# Shaping a nanobody against a winged helix-turn-helix protein

The target is a bacterial protein containing a winged helix-turn-helix domain, and the binder is a 122-residue nanobody.

Target sequence: MAHDPQRQIAAYFRKGGRLTVKRAWDMFGTTELRRIVSRLRKGGMDIVSRWVSIETRDGRQQRVKEYSRTDYIVCHVKKNYGQNLLNTV

Starting nanobody: EVQLQASGGGFVQPGGSLRLSCAASGSISSISLVGWFRQAPGKEREFVSAISVRGSGRSYYADSVKGRFTISRDNSKNTVYLQMNSLRAEDTATYYCAPEAAFFNPNDSRYWGQGTQVTVSS

A model of the two together, with the target as the first chain:
């Protein structure tokens, strides 16, 4: 079976993975993360994004978009607000 | 960039209902998640509910409100709603809506503006 970055990325998100464009290239050899996310969302996957800051090699801060499933973001409620959650459809 | 404004609070008797609105200043699809939070005087801010505004629209609830509150979205109106039923005195608080970044940044004042007051009293 040929490698399929979209299938690999979908599986990675289902396991709680987080991706930036650079990480998608490094891990899955694709430059098309934004396009893949768009397709997965149309297919019903709840993918959220947030801006994160990274430090470039020359010491500057750069904002990049990090993609994940909604569960990743919401699970920070317990960590940052001390609360338990129940998921619903 | 996109700003969220909560409204719809008021006074209600126990057992009553209110519907809160969270309006976005631009396209709500420019963010991925809207969360409702609340803070009563002298207490820490707490999570209430969240909805994904992209994808299938999965929703989340704190244990204390599950079964009584329903979150929904209307992307054509750039608005998220919180329907609050069976209200109790302990639901009295200022309610805020905030984007996904607030989940990681509880002390960042950008997300905790005016809010909307909900008072549940006899």
């Amino acid at each position: 079976m040929a490698h399929d970055p979209q299938r690999q990325i979908a599986a990675y998100f289902r396991k709680g993975g987080r991706l930036t464009v650079k990480r998608a290239w490094d891990m899955f050899g694709t430059t098309e993360l934004r396009r893949i996310v768009s397709r997965l969302r149309k297919g019903g996957m709840d993918i959220v994004s947030r801006w994160v800051s990274i430090e470039t090699r020359d010491g500057r801060q750069q904002r990049v978009k990090e993609y994940s499933r909604t569960d990743y973001i919401v699970c920070h409620v317990k960590k940052n607000y001390g609360q338990n959650l129940l998921n619903t459809v | 960039e996109v700003q969220l404004q909560a409204s719809g609070g008021g006074f209600v008797q126990p057992g009553g209902s209110l519907r809160l609105s969270c309006a976005a200043s631009g396209s709500i699809s420019s963010i991925s998640l809207v969360g409702w939070f609340r803070q009563a005087p002298g207490k820490e801010r707490e999570f209430v509910s969240a909805i994904s505004v992209r994808g299938s629209g999965r929703s989340y609830y704190a244990d204390s409100v599950k079964g009584r509150f329903t979150i929904s979205r209307d992307n054509s109106k750039n608005t998220v709603y919180l329907q609050m039923n069976s209200l109790r005195a302990e639901d009295t608080a200022t309610y805020y809506c905030a984007p996904e970044a607030a989940f990681f940044n509880p002390n960042d004042s950008r997300y905790w503006g005016q809010g909307t007051q909900v008072t549940v009293s006899s």

The site includes helical residues at R41 and from T70 to Y81, a strand from I47 to R50, and loops at G44–D46 and Q83–V89. Numbering runs sequentially along each chain, without an antibody scheme. All structures and binding effects here are model predictions, not experimental findings.

Each variant is built on the baseline, the best design so far, and compared with it.

## CDR3 and its neighbors along the helix

The first edit, F104Y, adds a hydroxyl to a CDR3 ring that lies against the target's R50, Y72, I73 and H76. In predicted binding, the baseline has the advantage. The model cannot place the variant reliably, perhaps because this partly greasy patch offers the hydroxyl no good partner.

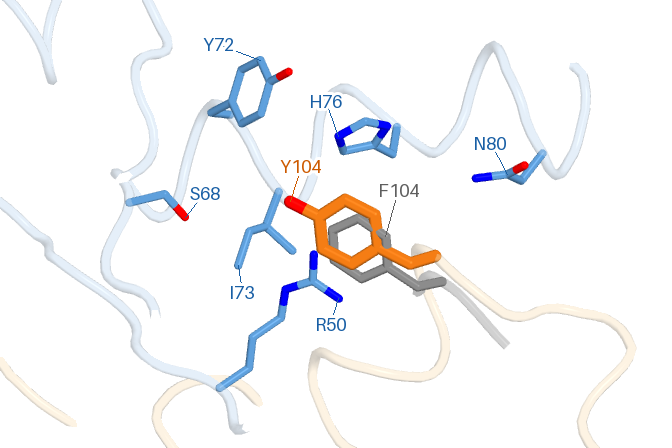
F104Y near the target's R50, Y72, I73 and H76, with the old side chain gray, the new one orange and target residues blue. Here and below, any dashes link polar atoms that lie close in one sampled model; only those that persist from model to model count as bonds in the text.

G55A/E100H changes two peripheral residues: G55 in CDR2 grazes the target's R41, M45 and D46, while E100 in CDR3 brushes its S49, R50 and I73. The prediction is that binding goes down. No dependable pose emerges. Losing glycine's flexibility or an acid near R50 could each matter.

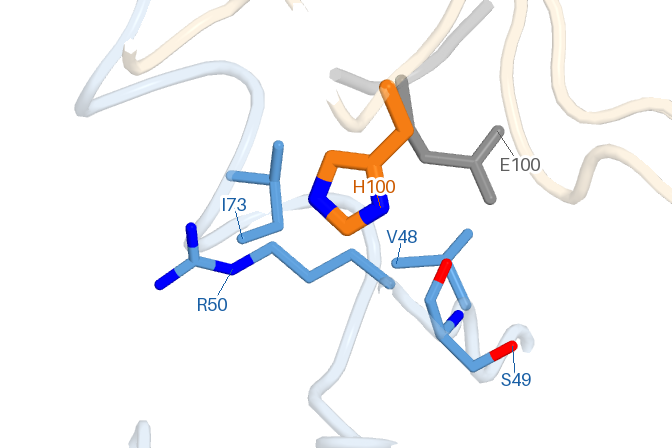
E100H beside the target's V48, S49, R50 and I73.

Next is L33I/S52G. L33 in CDR1 rests on the target's T70, I73 and V74, and S52 in CDR2 leans on its D46. This binder is predicted to bind more weakly than the baseline. I33 only skims the target's V48, T70 and I73, G52 makes no lasting contact, and the binder's F103 loses the target's V74. Looser packing is a plausible cause.

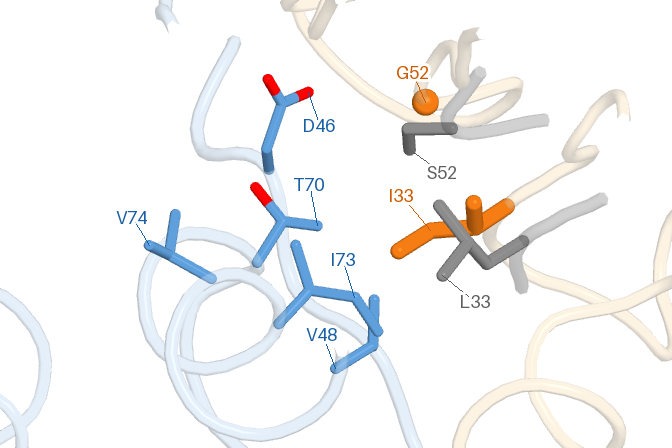
L33I/S52G with the target's D46, V48, T70, I73 and V74.

R58H/F104L replaces that CDR3 ring along with a CDR2 arginine, which forms a salt bridge to the target's D71 and a backbone hydrogen bond to its D46. The variant is expected to lose affinity. Its pose is uncertain, but histidine is short and mostly neutral, and leucine lacks a flat aromatic face.

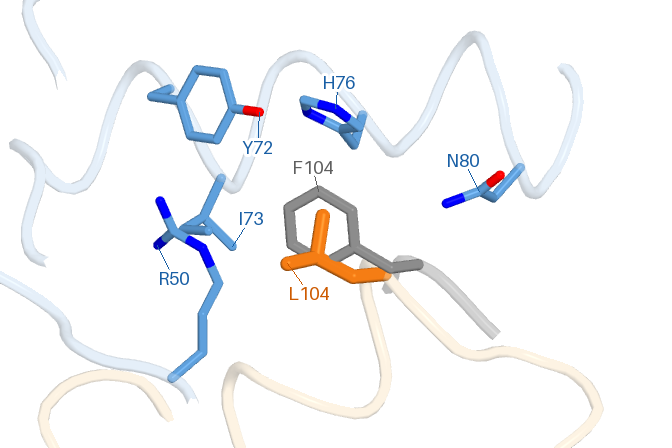
F104L among the target's R50, Y72, I73 and H76.

G57H/F104R swaps the ring again, together with a glycine whose backbone hydrogen-bonds to the target's D46. Against the baseline, the variant comes second in modelled binding. With no trustworthy pose, possible reasons are a crowded CDR2 turn or a new positive charge near the target's R50.

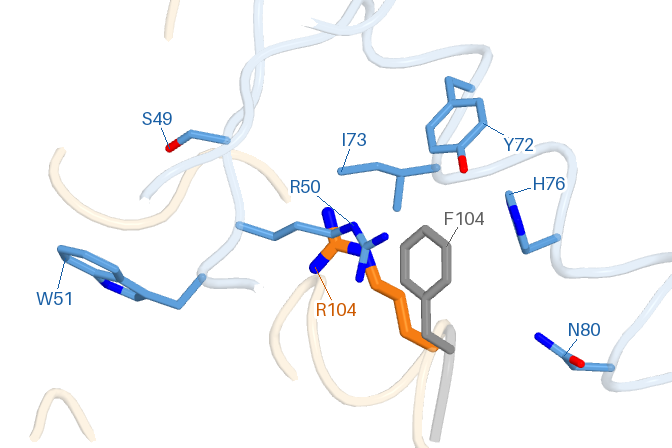
F104R, laid onto the earlier design's pose, near the target's R50, Y72, I73 and H76.

P106K replaces a CDR3 proline that sits against the target's N80 and Y81. Predicted binding is about flat, so the baseline stays. The lysine keeps the Y81 contact and hydrogen-bonds to the backbone of N80, which may offset the loss of proline's rigidity.

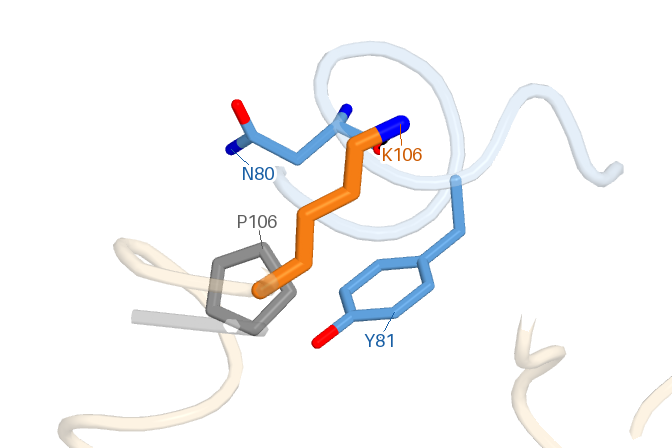
P106K beside the target's N80 and Y81.

## CDR2 near D71 and the target's tail

R58K alters the residue that bonds to the target's D46 and D71 while lying near its positively charged R69. This binder is computed to bind about as strongly as the baseline and is not adopted. Lysine drops the backbone bond to D46 but keeps the D71 salt bridge, still close to R69. Either long, positive side chain seems to serve.

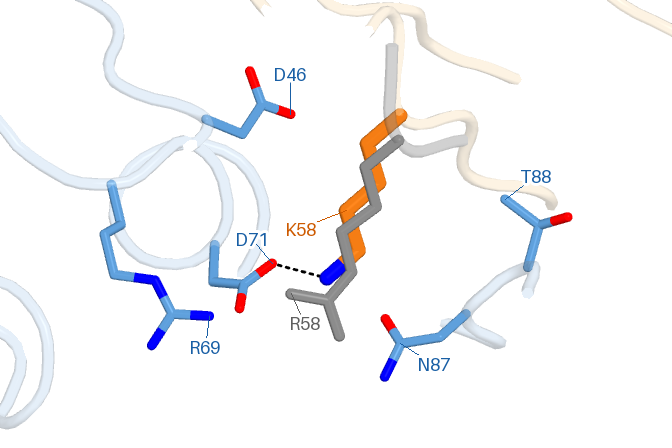
R58K with the target's D46, R69 and D71.

S59D changes a serine whose backbone hydrogen-bonds to the target's T88. The variant should roughly keep the baseline's affinity, according to the model, and is left behind. D59 makes only glancing contact with T88, while the binder's S32 gains a hydrogen bond to the target's R41. The T88 bonds may be dispensable, or compensated for.

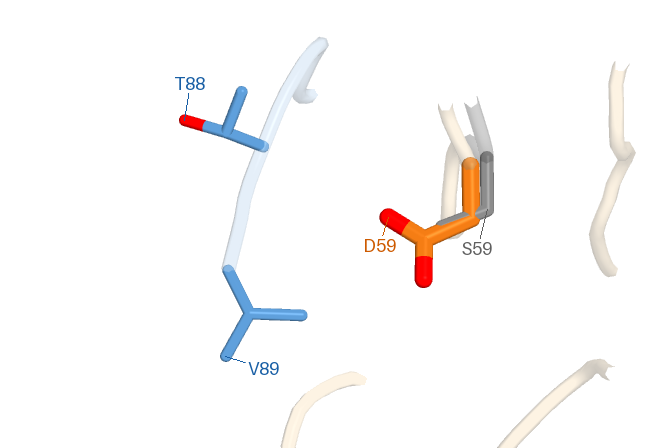
S59D next to the target's T88 and V89.

R58K/D108E revisits the partner of the target's D71 and lengthens a CDR3 acid that has no stable target contact. Predicted binding is close to a tie, leaving the baseline unchanged. The salt bridge survives and E108 stays unengaged. The binder's Y60 and Y61 let go of the target's N87 and L86, respectively, again suggesting that the tail contributes little.

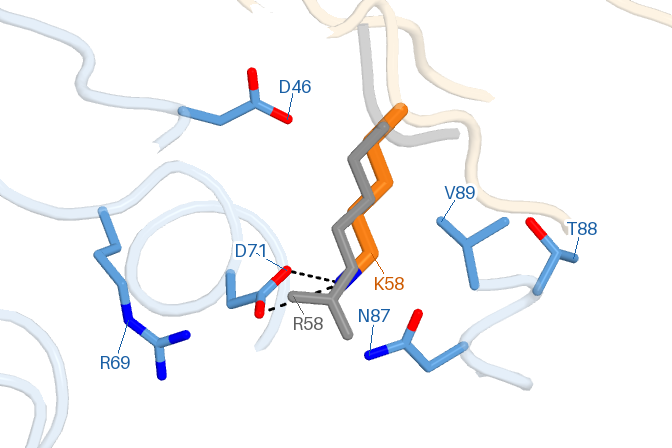
R58K near the target's R69, D71 and N87.

## CDR1 and CDR2 around the strand

In S32P/S56K, both serines start out engaged. S32 touches the target's V48 and hydrogen-bonds to the backbone of S49, while S56 bonds to the target's D46 through backbone and side chain. The computed call is weaker binding. The model settles on no clear pose, though both hydroxyls are gone and proline also restricts the backbone.

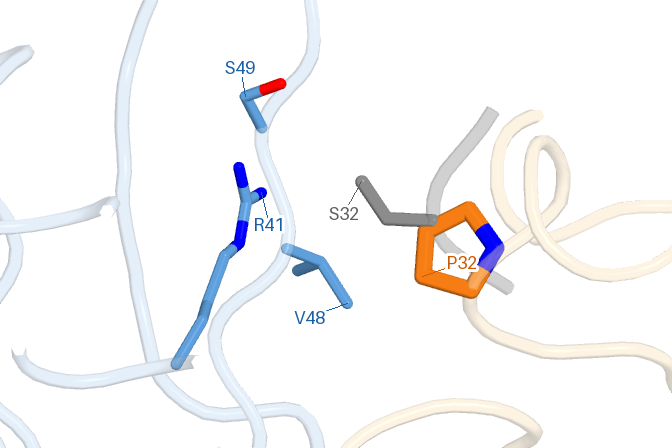
S32P near the target's R41, V48 and S49.

L33H/S52K changes the leucine on the target's T70, I73 and V74 and the serine beside its D46. Modelled binding is weaker than the baseline's, and the placement is unreliable. Histidine may be too polar for that patch, or lysine too bulky despite the nearby acid.

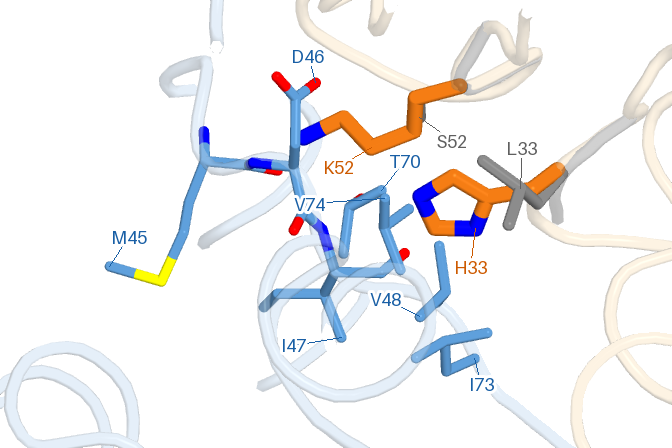
L33H/S52K, laid onto the earlier design's pose, with the target's D46, T70, I73 and V74.

R54Y/F104H replaces an arginine that lies against the target's like-charged R41, plus the ring on its R50, Y72, I73 and H76. The variant is predicted to lose a great deal of affinity. No convincing pose appears. Any relief of charge repulsion may be outweighed by a smaller, more polar ring at 104, though the tyrosine could also be responsible.

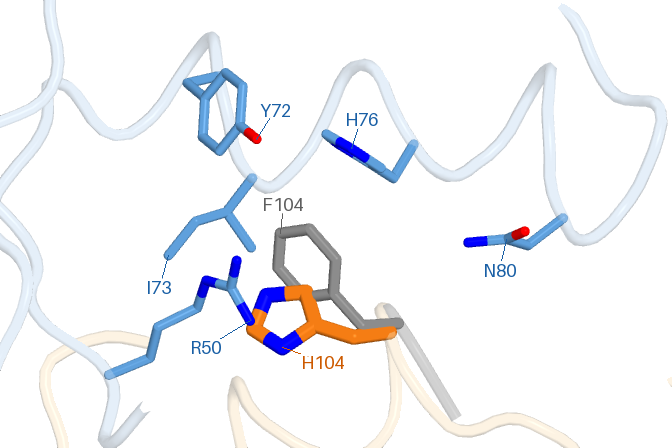
F104H, laid onto the earlier design's pose, among the target's R50, Y72, I73 and H76.

S32D/S52G edits the serine on the target's V48 and S49 and the serine against its D46. In predicted binding, the advantage goes to the variant, which becomes the baseline. D32 keeps the old contacts and adds a salt bridge to the target's R41 and another hydrogen bond to S49.

G52 only brushes the target's D46, but the surrounding loop adjusts: the binder's G55 gains a backbone bond to D46, and S56 trades its side-chain bond for contact with the target's G44. Charge pairing and a better-seated loop could both help, and neither edit is tested alone.

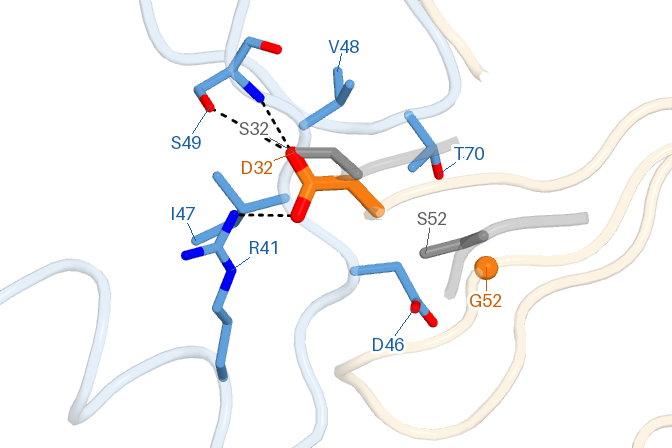
S32D/S52G with the target's R41, D46, V48 and S49.

L33I now comes by itself, changing a leucine that rests on the target's T70 and I73. Predicted binding is sharply down. The pose shifts, I33 meets the target's Y72 and I73, and the binder's G55 and S56 lose backbone bonds to the target's D46 and G44. In this setting, branching close to the backbone may disturb how the loops sit.

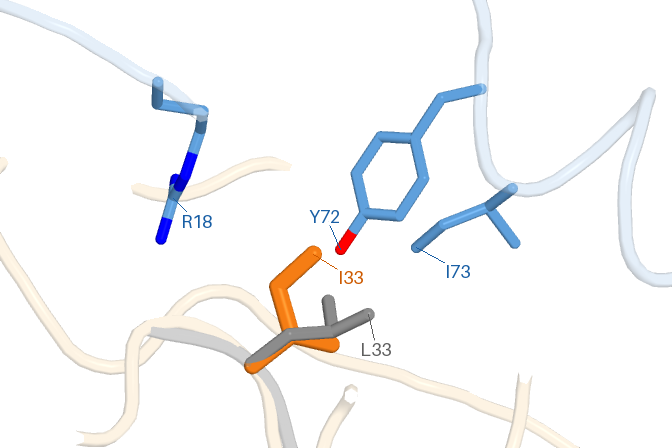
L33I, with the old binder laid onto the new pose, near the target's R18, Y72 and I73.

V53I enlarges a CDR2 residue that just grazes the target's D46. This binder is predicted to bind more strongly than the baseline and takes its place. I53 makes the same faint contact, so the contacts do not explain the gain.

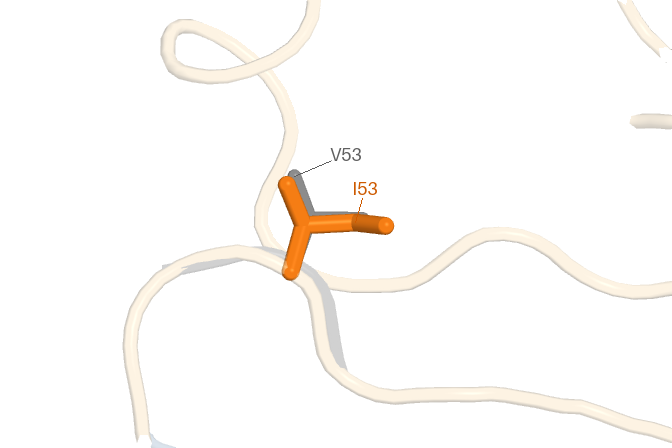
V53I, with no target residue close enough to be drawn.

D32E/G52N lengthens the acid that engages the target's R41, V48 and S49, and adds a side chain to the glycine skimming its D46. The variant is expected to lose much of its affinity, and its pose is unresolved. Glutamate may overreach, or asparagine may crowd the loop.

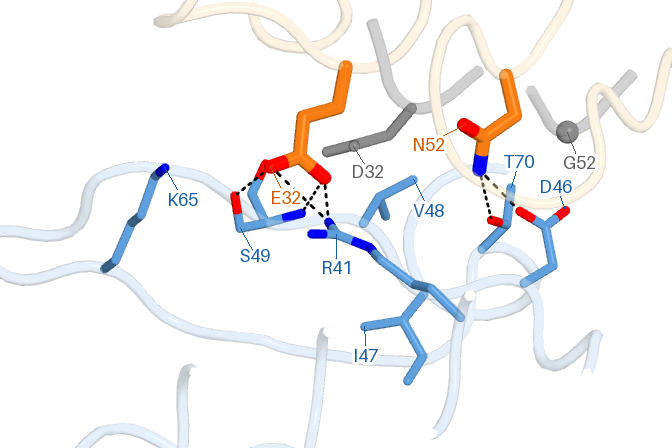
D32E/G52N with the target's R41, D46, V48 and S49.

L33I/S109Y changes the leucine, now resting only on the target's T70, and a CDR3 serine with no persistent target contact. Modelled binding favors the variant, and both edits are kept. I33 reaches the target's T70 and I73, while Y109 stays unengaged. The binder's Y60 and F104 pick up the target's I73 and V48, respectively, although its F47 and W112 lose V74 and Y81.

Since L33I alone fares far worse before V53I is present, its effect appears to depend on context. V53I or S109Y might help it settle, but the contacts do not show how.

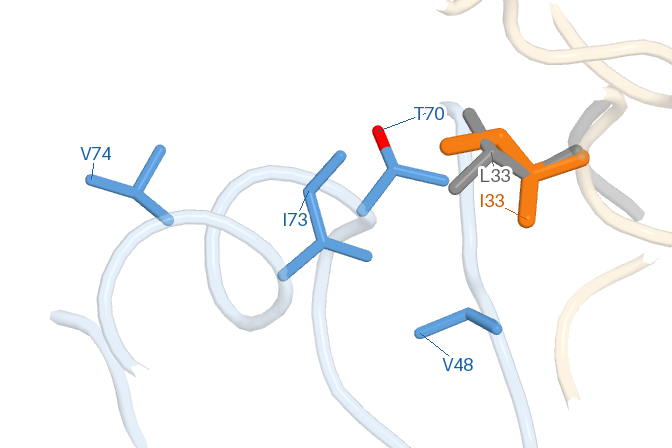
L33I beside the target's V48, T70, I73 and V74.

## The whole interface

The best design carries S32D/L33I/S52G/V53I/S109Y. It is predicted to bind far better than the start, with a confidently modelled interface.

Final nanobody: EVQLQASGGGFVQPGGSLRLSCAASGSISSIDIVGWFRQAPGKEREFVSAIGIRGSGRSYYADSVKGRFTISRDNSKNTVYLQMNSLRAEDTATYYCAPEAAFFNPNDYRYWGQGTQVTVSS

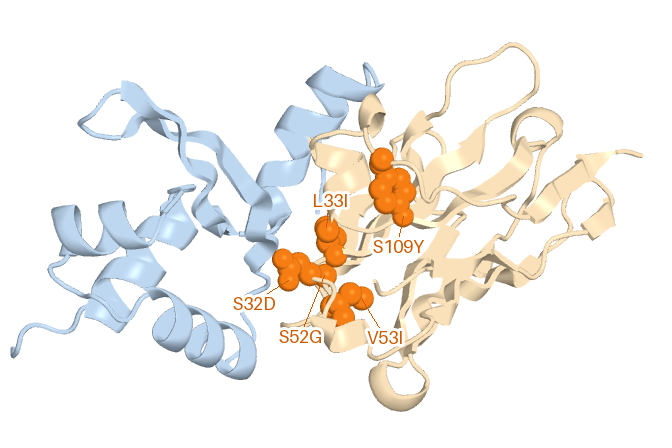
The final complex, with the target pale blue, the binder pale orange and side chains that differ from the start as orange spheres.

The predictions favor a hydrophobic, aromatic face along the target's helix. The binder's F104 covers V48, R50, Y72, I73 and H76, its F103 covers I73 and V77, and its I33 meets T70 and I73. The framework contributes too, though it is never edited: Y60 hydrogen-bonds to the target's T70 and D71, F47 lies on its V77 and L85, and F37 on its Y81.

Around that face, the model favors a short acid at binder position 32 for the target's R41 and S49, and arginine or lysine at 58 for its D71. It also favors a compact CDR2, with glycine at 52, isoleucine at 53, and small residues at 55–57 whose backbones bond to the target's G44 and D46. Positions 59, 106 and 108 tolerate the edits tried.

The clearest thing to avoid is replacing F104, since every variant that does so is predicted to bind more weakly, including the lone change to tyrosine. Larger side chains at 52 and 55–57 also look risky, though they are only tried alongside other edits. Isoleucine at 33 is favored only in the company of the other final edits.